# Design review: a helical minibinder against an OmpA-like domain-containing protein

## The starting design and how it sat

The target was an OmpA-like domain-containing protein from Gammaproteobacteria, possibly a single domain of it, and the binder was a 90-residue minibinder.

Target sequence: MKPTVHQYALIALLLGGVAISGCSSTPSAEPVEEPVAQTEPEPVFVPVQKPTPEVTAVEAEPVLAVHKKTVYFEFDSAQLTEESRRELKQLITTAQKSDLENSRIVIQGHADAIGPEIYNDTLSRERAKSVESFLKANLDPEQWKVEGFGESQPIASNENPNGREQNRRVVVEYISSNKPLAMMQ

Starting design: YLKMLILIMIQNQLELEKMLEKYGKDAEKDIKKIQKDYEKGAKKFEKVIEKNPDPESKEVKKIAKEFKKVNKKTMKIMKKVADKQEAKNQ

Backbone model:
Amino acid sequence: MKPTVHQYALIALLLGGVAISGCSSTPSAEPVEEPVAQTEPEPVFVPVQKPTPEVTAVEAEPVLAVHKKTVYFEFDSAQLTEESRRELKQLITTAQKSDLENSRIVIQGHADAIGPEIYNDTLSRERAKSVESFLKANLDPEQWKVEGFGESQPIASNENPNGREQNRRVVVEYISSNKPLAMMQ
Amino acid sequence: YLKMLILIMIQNQLELEKMLEKYGKDAEKDIKKIQKDYEKGAKKFEKVIEKNPDPESKEVKKIAKEFKKVNKKTMKIMKKVADKQEAKNQ
Repeated sequence: MKPTVHQYALIALLLGGVAISGCSSTPSAEPVEEPVAQTEPEPVFVPVQKPTPEVTAVEAEPVLAVHKKTVYFEFDSAQLTEESRRELKQLITTAQKSDLENSRIVIQGHADAIGPEIYNDTLSRERAKSVESFLKANLDPEQWKVEGFGESQPIASNENPNGREQNRRVVVEYISSNKPLAMMQ
Repeated sequence: YLKMLILIMIQNQLELEKMLEKYGKDAEKDIKKIQKDYEKGAKKFEKVIEKNPDPESKEVKKIAKEFKKVNKKTMKIMKKVADKQEAKNQ
């Protein structure tokens, strides 16, 4: 038979050693800085009655509105399908009804389990970038987060074509800290 | 870049072996055919890289492009084999 797989396994071990940086059990002692009582002594006023800024505490922290779309891809492709373009246009329309200040778009690409993990890591990131490029033509949020997860987070079985279709996807979340329309007075 | 191509090369060989174990003789003809083509491409890639350690050389860029084409062909065969298993389950 062919011992070629064994030769390549040996090469991978050599390259993997370089990629593994001898990680660390170095204790990161960072967590416990004694909270040095900050020597920034705020002058404490006699009136402990703060102006009641807490009156609005009920709506105090920003209400996060999250709009989520999942779009799908053909095998071994990062090209947006027409259906995916339509779904992303719906997200754009929804996002444009929201205030874009303090907004963030999270784009997470995925692949099915056909092929090597490294190949699918690259493909999933390319899928996420295709979605980002499409959205950037129409949206300008404050932050973008674009990730690829390769085949590591399936949502369906990789043992049949229908499940693999579901795994070939990008999940887009538009997150806004402004008031959603349902919360407006 | 060259490190990633070498890792992909090794993982493709391992994935083809996994598919032989998983799908057995139903897939043997298709998988062995692409394994032979892939092994030829990988040996050629190794020889070119050994003689041309500069990743920016014309020879390295050319062989990397050829290797990407072999990878795409290999992906199509892997999908074909996996889809055959689904047809049997229908």

All structures and binding effects here were computed rather than measured, and they may be mistaken.

Binder helix 1 spanned two parts of the target. Its I6, M9, I10 and Q13 lay against the target's N-terminal helix, between Y8 and L15, while M4, L7, I8, Q11, N12 and E15 covered the target's G115 to I118. On helix 3, M75 and K79 rested on target F75, and E86 met target N160. Salt bridges joined binder K22, K72 and D83 to target E159, D76 and R164, respectively. Each round made one mutation in the running best, which was initially this design.

## Around target D76, Y8 and G115

Round 1 made K72E, reversing the charge of the binder lysine that paired with target D76. The thing to know about K72E is that it weakened the predicted interaction, and it was dropped. The variant could not be placed reliably on the target. Repulsion between two acidic side chains, where there had been a salt bridge, was the likely cause.

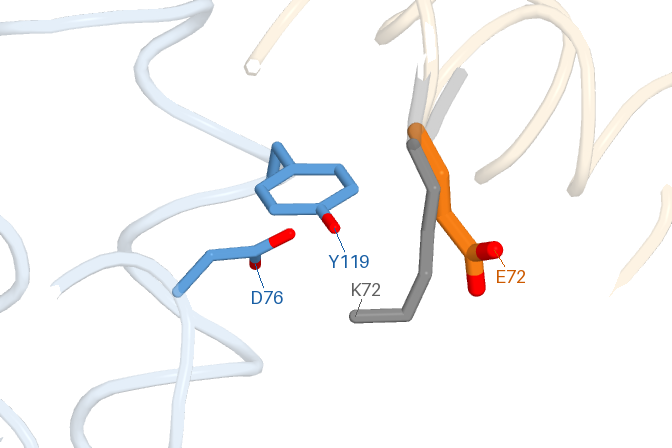
K72E overlaid on the earlier pose near target D76 and Y119, with the old side chain gray, the new one orange and target residues blue. In every panel, a dashed line is a polar contact in that particular model; a bond that most other predictions lack is treated as absent in the text.

Round 2 tried A42V on helix 2, where the alanine grazed target Y8. Predicted binding for this variant came out about level with the running best, so alanine stayed. The pose shifted and the valine found no lasting contact, suggesting that its extra bulk added nothing useful.

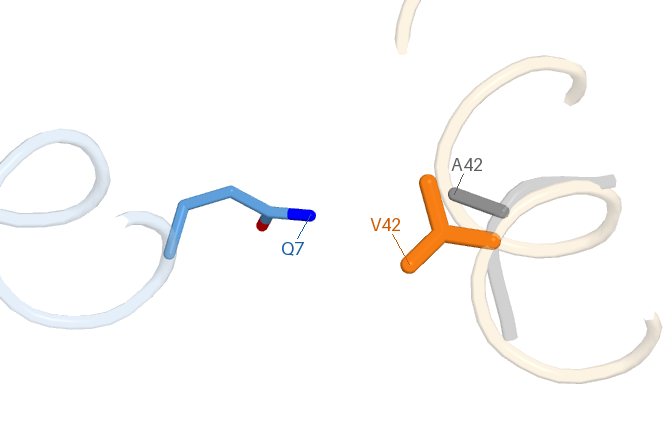
A42V near target Q7, with the old binder overlaid on the new pose.

Round 3 introduced M75V at the helix 3 methionine that lay against target F75, G115 and Y119. Bottom line on M75V: much poorer predicted binding. No dependable pose emerged. A short, branched valine probably could not reach across those residues as methionine had, and it is also less suited to a helix.

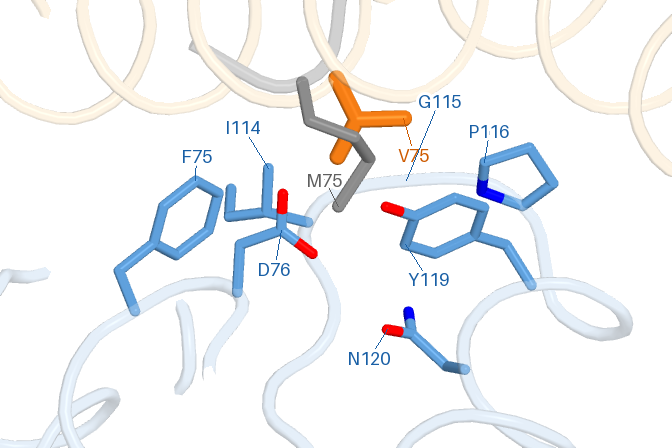
M75V overlaid on the earlier pose among target F75, D76, I114, G115, P116, Y119 and N120.

Round 4 made E15I on helix 1, where the glutamate rested on target G115 and P116. Modelled binding after E15I improved, and the variant became the running best. Isoleucine touched the same residues. Glycine and proline offer no charge to compensate a partly buried carboxylate, so a nonpolar side chain plausibly suited this loop better.

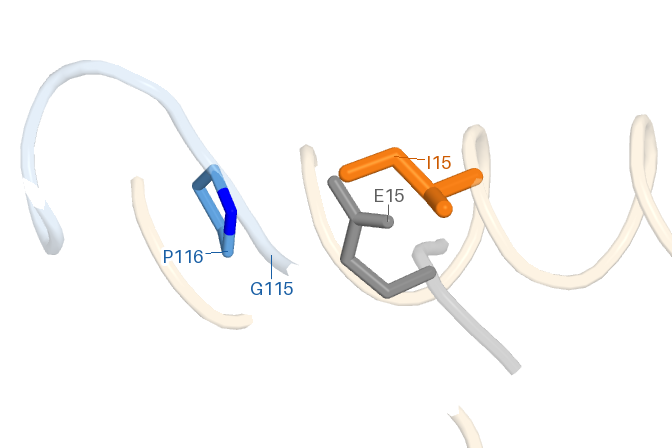
E15I beside target G115 and P116.

Round 5 tested M75R, with the methionine now touching target F75, D76, G115 and Y119. The mutation weakened the computed interaction and was not kept. Arginine formed a salt bridge with target D76 and hydrogen bonds to N120 and the I114 backbone, but the pose moved and binder I6 lost target L15. The polar contacts apparently did not repay the cost of putting a charge between aromatic residues.

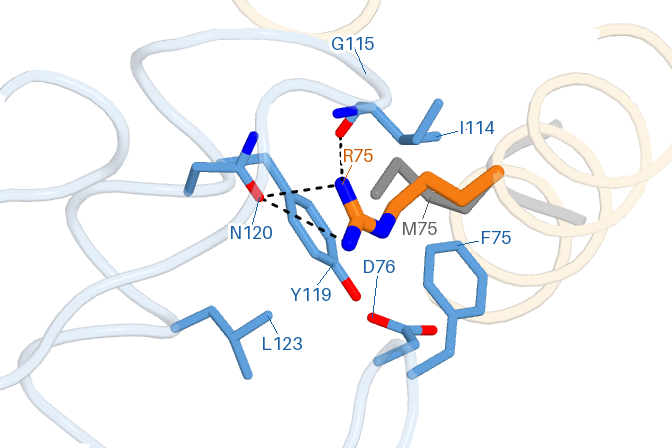
M75R among target F75, D76, I114, G115, Y119, N120 and L123.

## Along the target's N-terminal region and I118

Round 6 made A42S, at an alanine that in the running best sat against target Y8. The predicted result for binding was a loss. Serine held no stable contact and the pose shifted, although binder I6 gained target L14 and binder L7 gained target I118. Since valine had been tolerated earlier, polarity may have mattered more here than size.

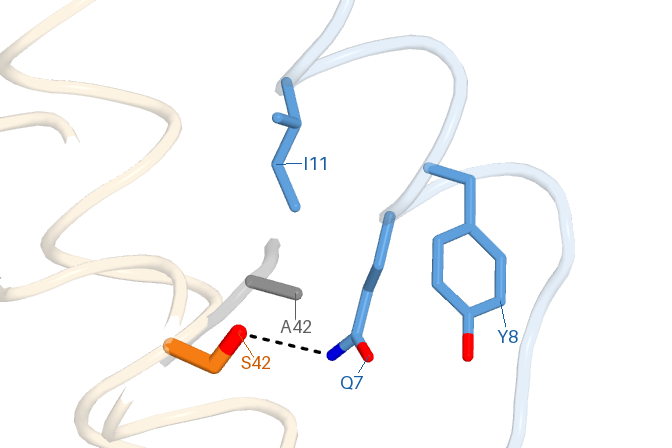
A42S near target Q7, Y8 and I11.

Round 7 tried K3L, replacing a helix 1 lysine that leaned on target V18. The verdict on K3L was poorer predicted binding. Leucine made no persistent contact, though binder L7 settled onto target I118. The long, flexible lysine may have been a better match for this end of the helix.

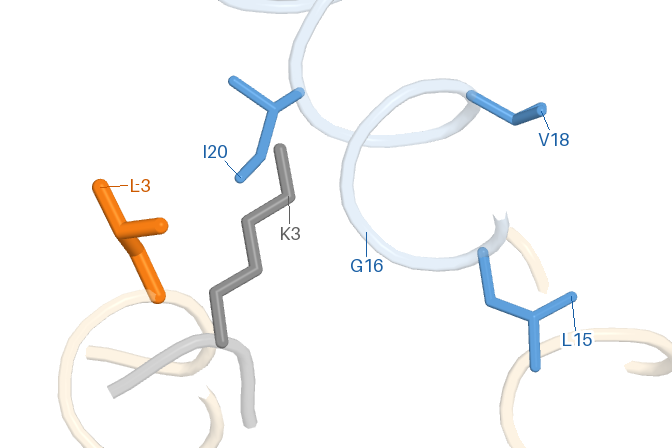
K3L near target L15, G16, V18 and I20.

Round 8 made L16V at a helix 1 position with no consistent target contact. Computed binding after L16V deteriorated sharply. Valine had no such contact either, the pose moved, and binder K22 gained a salt bridge to target E159. The contacts did not explain the loss; leucine may have supported the binder's own helix or core.

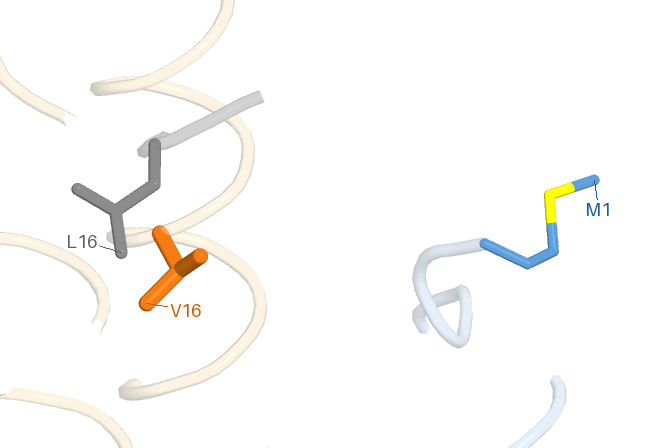
L16V near target M1.

Round 9 introduced L7S, where the binder's leucine only brushed target I118. The main point about L7S is that it weakened the modelled interaction. Serine brushed I118 too, so the contacts revealed little. Reduced nonpolar surface or a less stable helix could have been responsible.

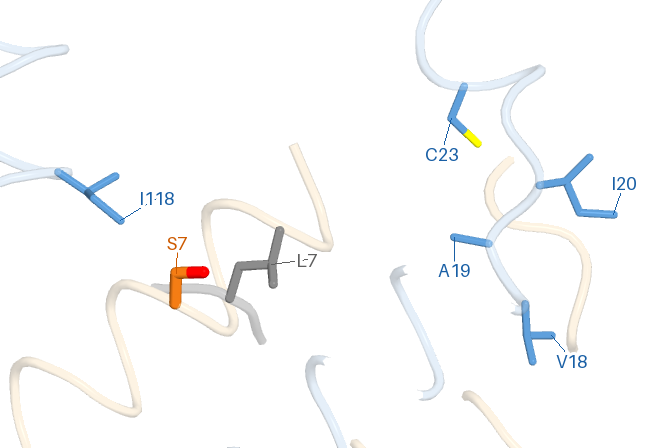
L7S near target V18, A19, I20, C23 and I118.

## Helix 3 at target N160 to R164

Round 10 made E86W, at the binder glutamate lying against target N160 and P161. Predicted binding showed a gain over the running best, and E86W was carried forward with E15I. Tryptophan kept both partners, and binder M75 picked up target I114. The broad indole ring probably covered the proline and its neighbor better than glutamate had.

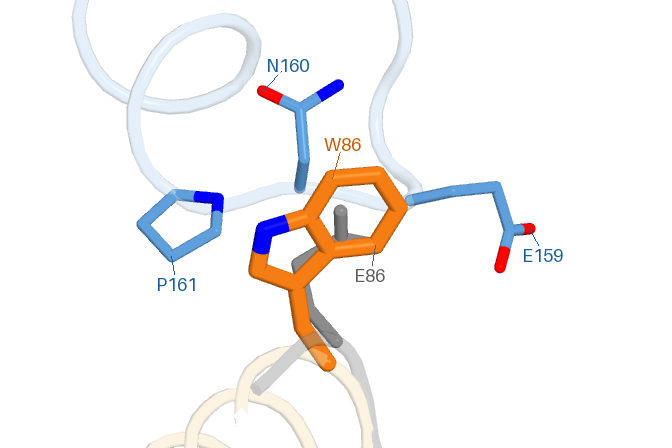
E86W beside target E159, N160 and P161.

Round 11 tested D83E, lengthening the binder side chain that formed a salt bridge with target R164. Bottom line on D83E: far poorer computed binding. The variant had no trustworthy pose. Because the charge was preserved, the loss suggested that the pairing depended on aspartate's particular reach.

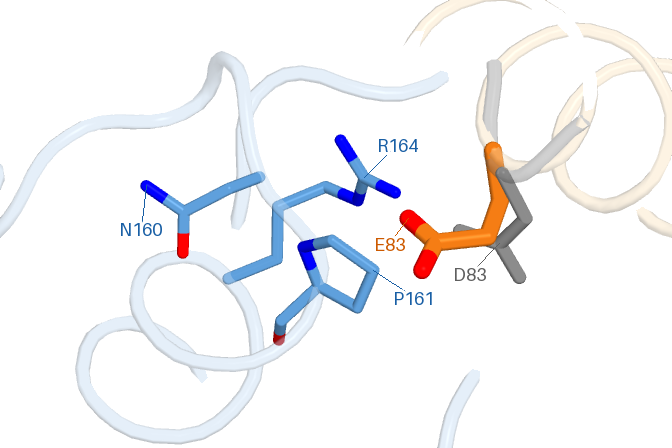
D83E overlaid on the earlier pose near target N160, P161 and R164.

Round 12 made D83T, exchanging the same partner of target R164 for a small, neutral residue. Predicted binding after D83T deteriorated greatly. Again no reliable placement was found. A hydroxyl presumably could not stand in for a carboxylate opposite arginine.

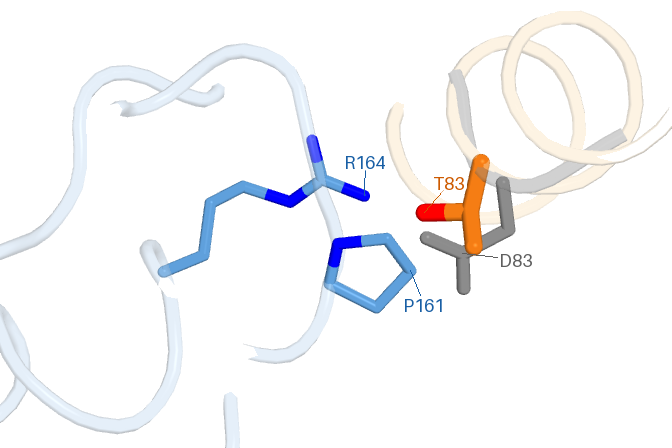
D83T overlaid on the earlier pose near target P161 and R164.

Round 13 tried D83Y, putting an aromatic ring where the aspartate met target R164. This severely weakened the modelled interaction, and D83 stayed. With the pose uncertain, new contacts could not be assigned. Together, the substitutions implied that this position needed both a negative charge and a short side chain.

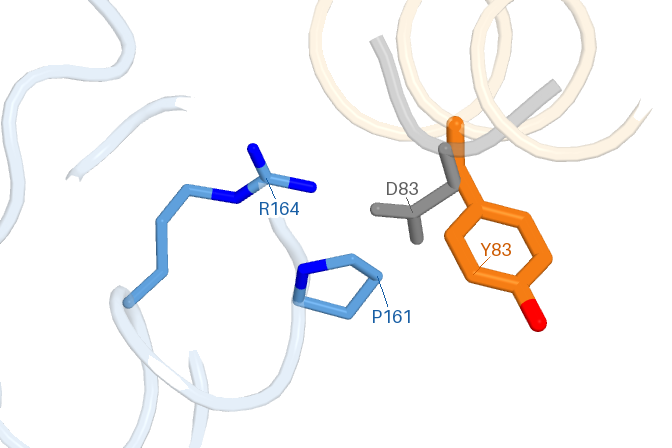
D83Y overlaid on the earlier pose beside target P161 and R164.

## Around target F75, Y119 and M1

Round 14 made K79L on helix 3, where the lysine lay on target F75. The computed result was rough parity with the running best, which remained E15I/E86W. Leucine kept target F75 and added I114. In the shifted pose, binder Q11 gained a hydrogen bond to the target's I118 backbone, and binder E50 met target Y8. Lysine's hydrocarbon stem may already have supplied the packing that mattered.

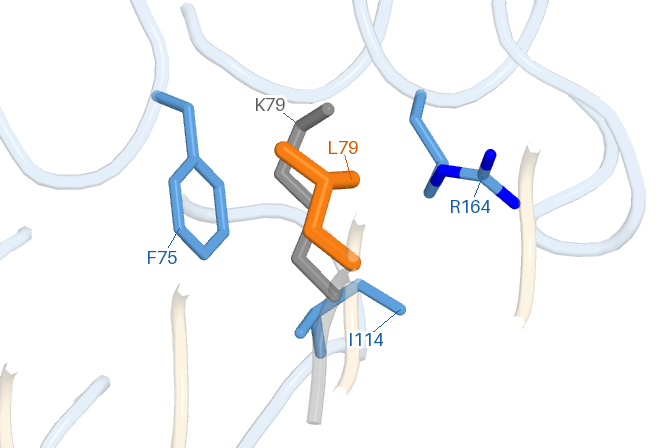
K79L near target F75, I114 and R164.

Round 15 introduced K68M at a helix 3 lysine with no regular partner on the target. The verdict on K68M was improved predicted binding, and it joined the running best. Methionine settled against target Y119. Binder K3, I6 and I10 gained target L15, Y8 and A9, respectively, while binder Q11 lost its hydrogen bond to the target's E117 backbone, I15 lost target P116 and M75 lost target I114. Nonpolar packing on the tyrosine was the simplest explanation, though the rearrangement may have contributed.

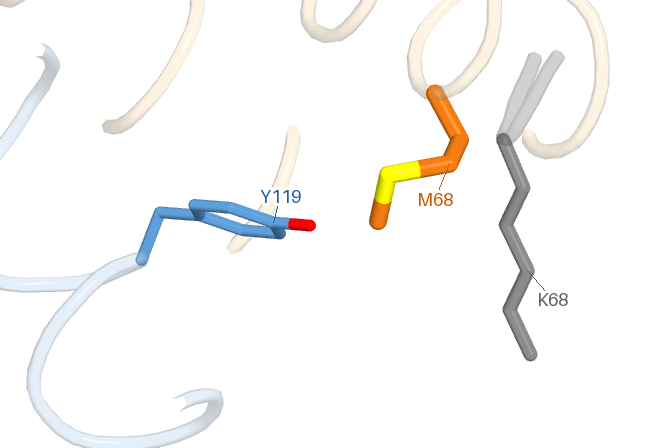
K68M beside target Y119.

Round 16 made Q35A, shortening a helix 2 glutamine that touched target M1. Modelled binding after Q35A deteriorated, so glutamine was retained. Alanine held no contact and the pose shifted. Binder Q11 gained hydrogen bonds to the target backbone at E117 and I118, and I15 recovered target P116, but binder K3, I6 and I10 lost target L15, A12 and A9. Glutamine may have helped seat the target's N-terminal helix.

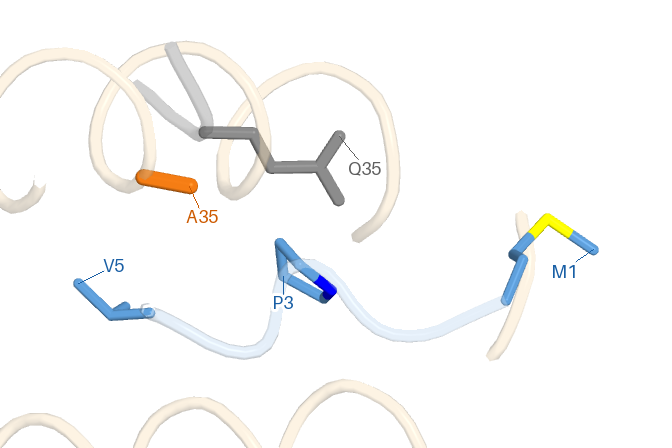
Q35A near target M1, P3 and V5.

## The whole interface

The best design in the series was E15I/K68M/E86W, predicted to bind far better than the start, with a confidently modelled interface.

Final design: YLKMLILIMIQNQLILEKMLEKYGKDAEKDIKKIQKDYEKGAKKFEKVIEKNPDPESKEVKKIAKEFMKVNKKTMKIMKKVADKQWAKNQ

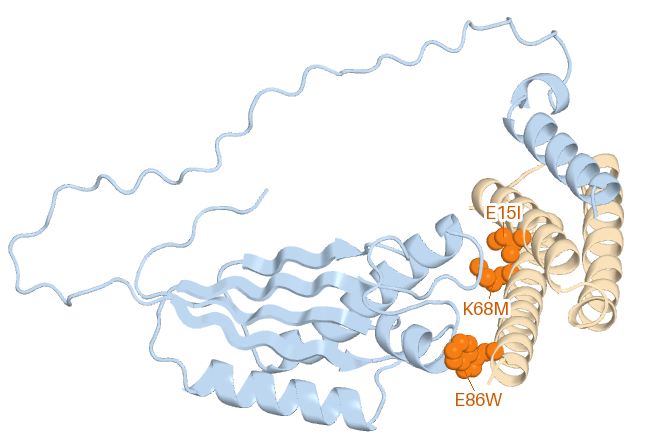
The final complex, with the target pale blue, the binder pale orange and the E15I/K68M/E86W side chains as orange spheres.

The predictions favored a binder whose helix 3 combined specific charge pairs with nonpolar packing. That meant aspartate at 83 opposite target R164, lysine at 72 opposite target D76, and a long, uncharged methionine at 75 between target F75 and Y119. They also favored hydrophobic side chains where a charged residue had no salt bridge to the target and suitable surface lay within reach: isoleucine at 15 by target G115, methionine at 68 on target Y119, and tryptophan at 86 over target N160 and P161. This was no general rule, since leucine was neutral at 79 and unfavorable at 3.

Helices 1 and 2 held the target's N-terminal helix, with helix 1 also covering target I118. Here the predictions favored keeping binder K3, L7, L16 and Q35, with a small nonpolar residue at 42. They argued most strongly against changing the length or charge of D83 and against valine at 16 or 75, and also against an acid at 72, arginine at 75 and serine at 7 or 42. Added contacts alone were a poor guide to predicted binding.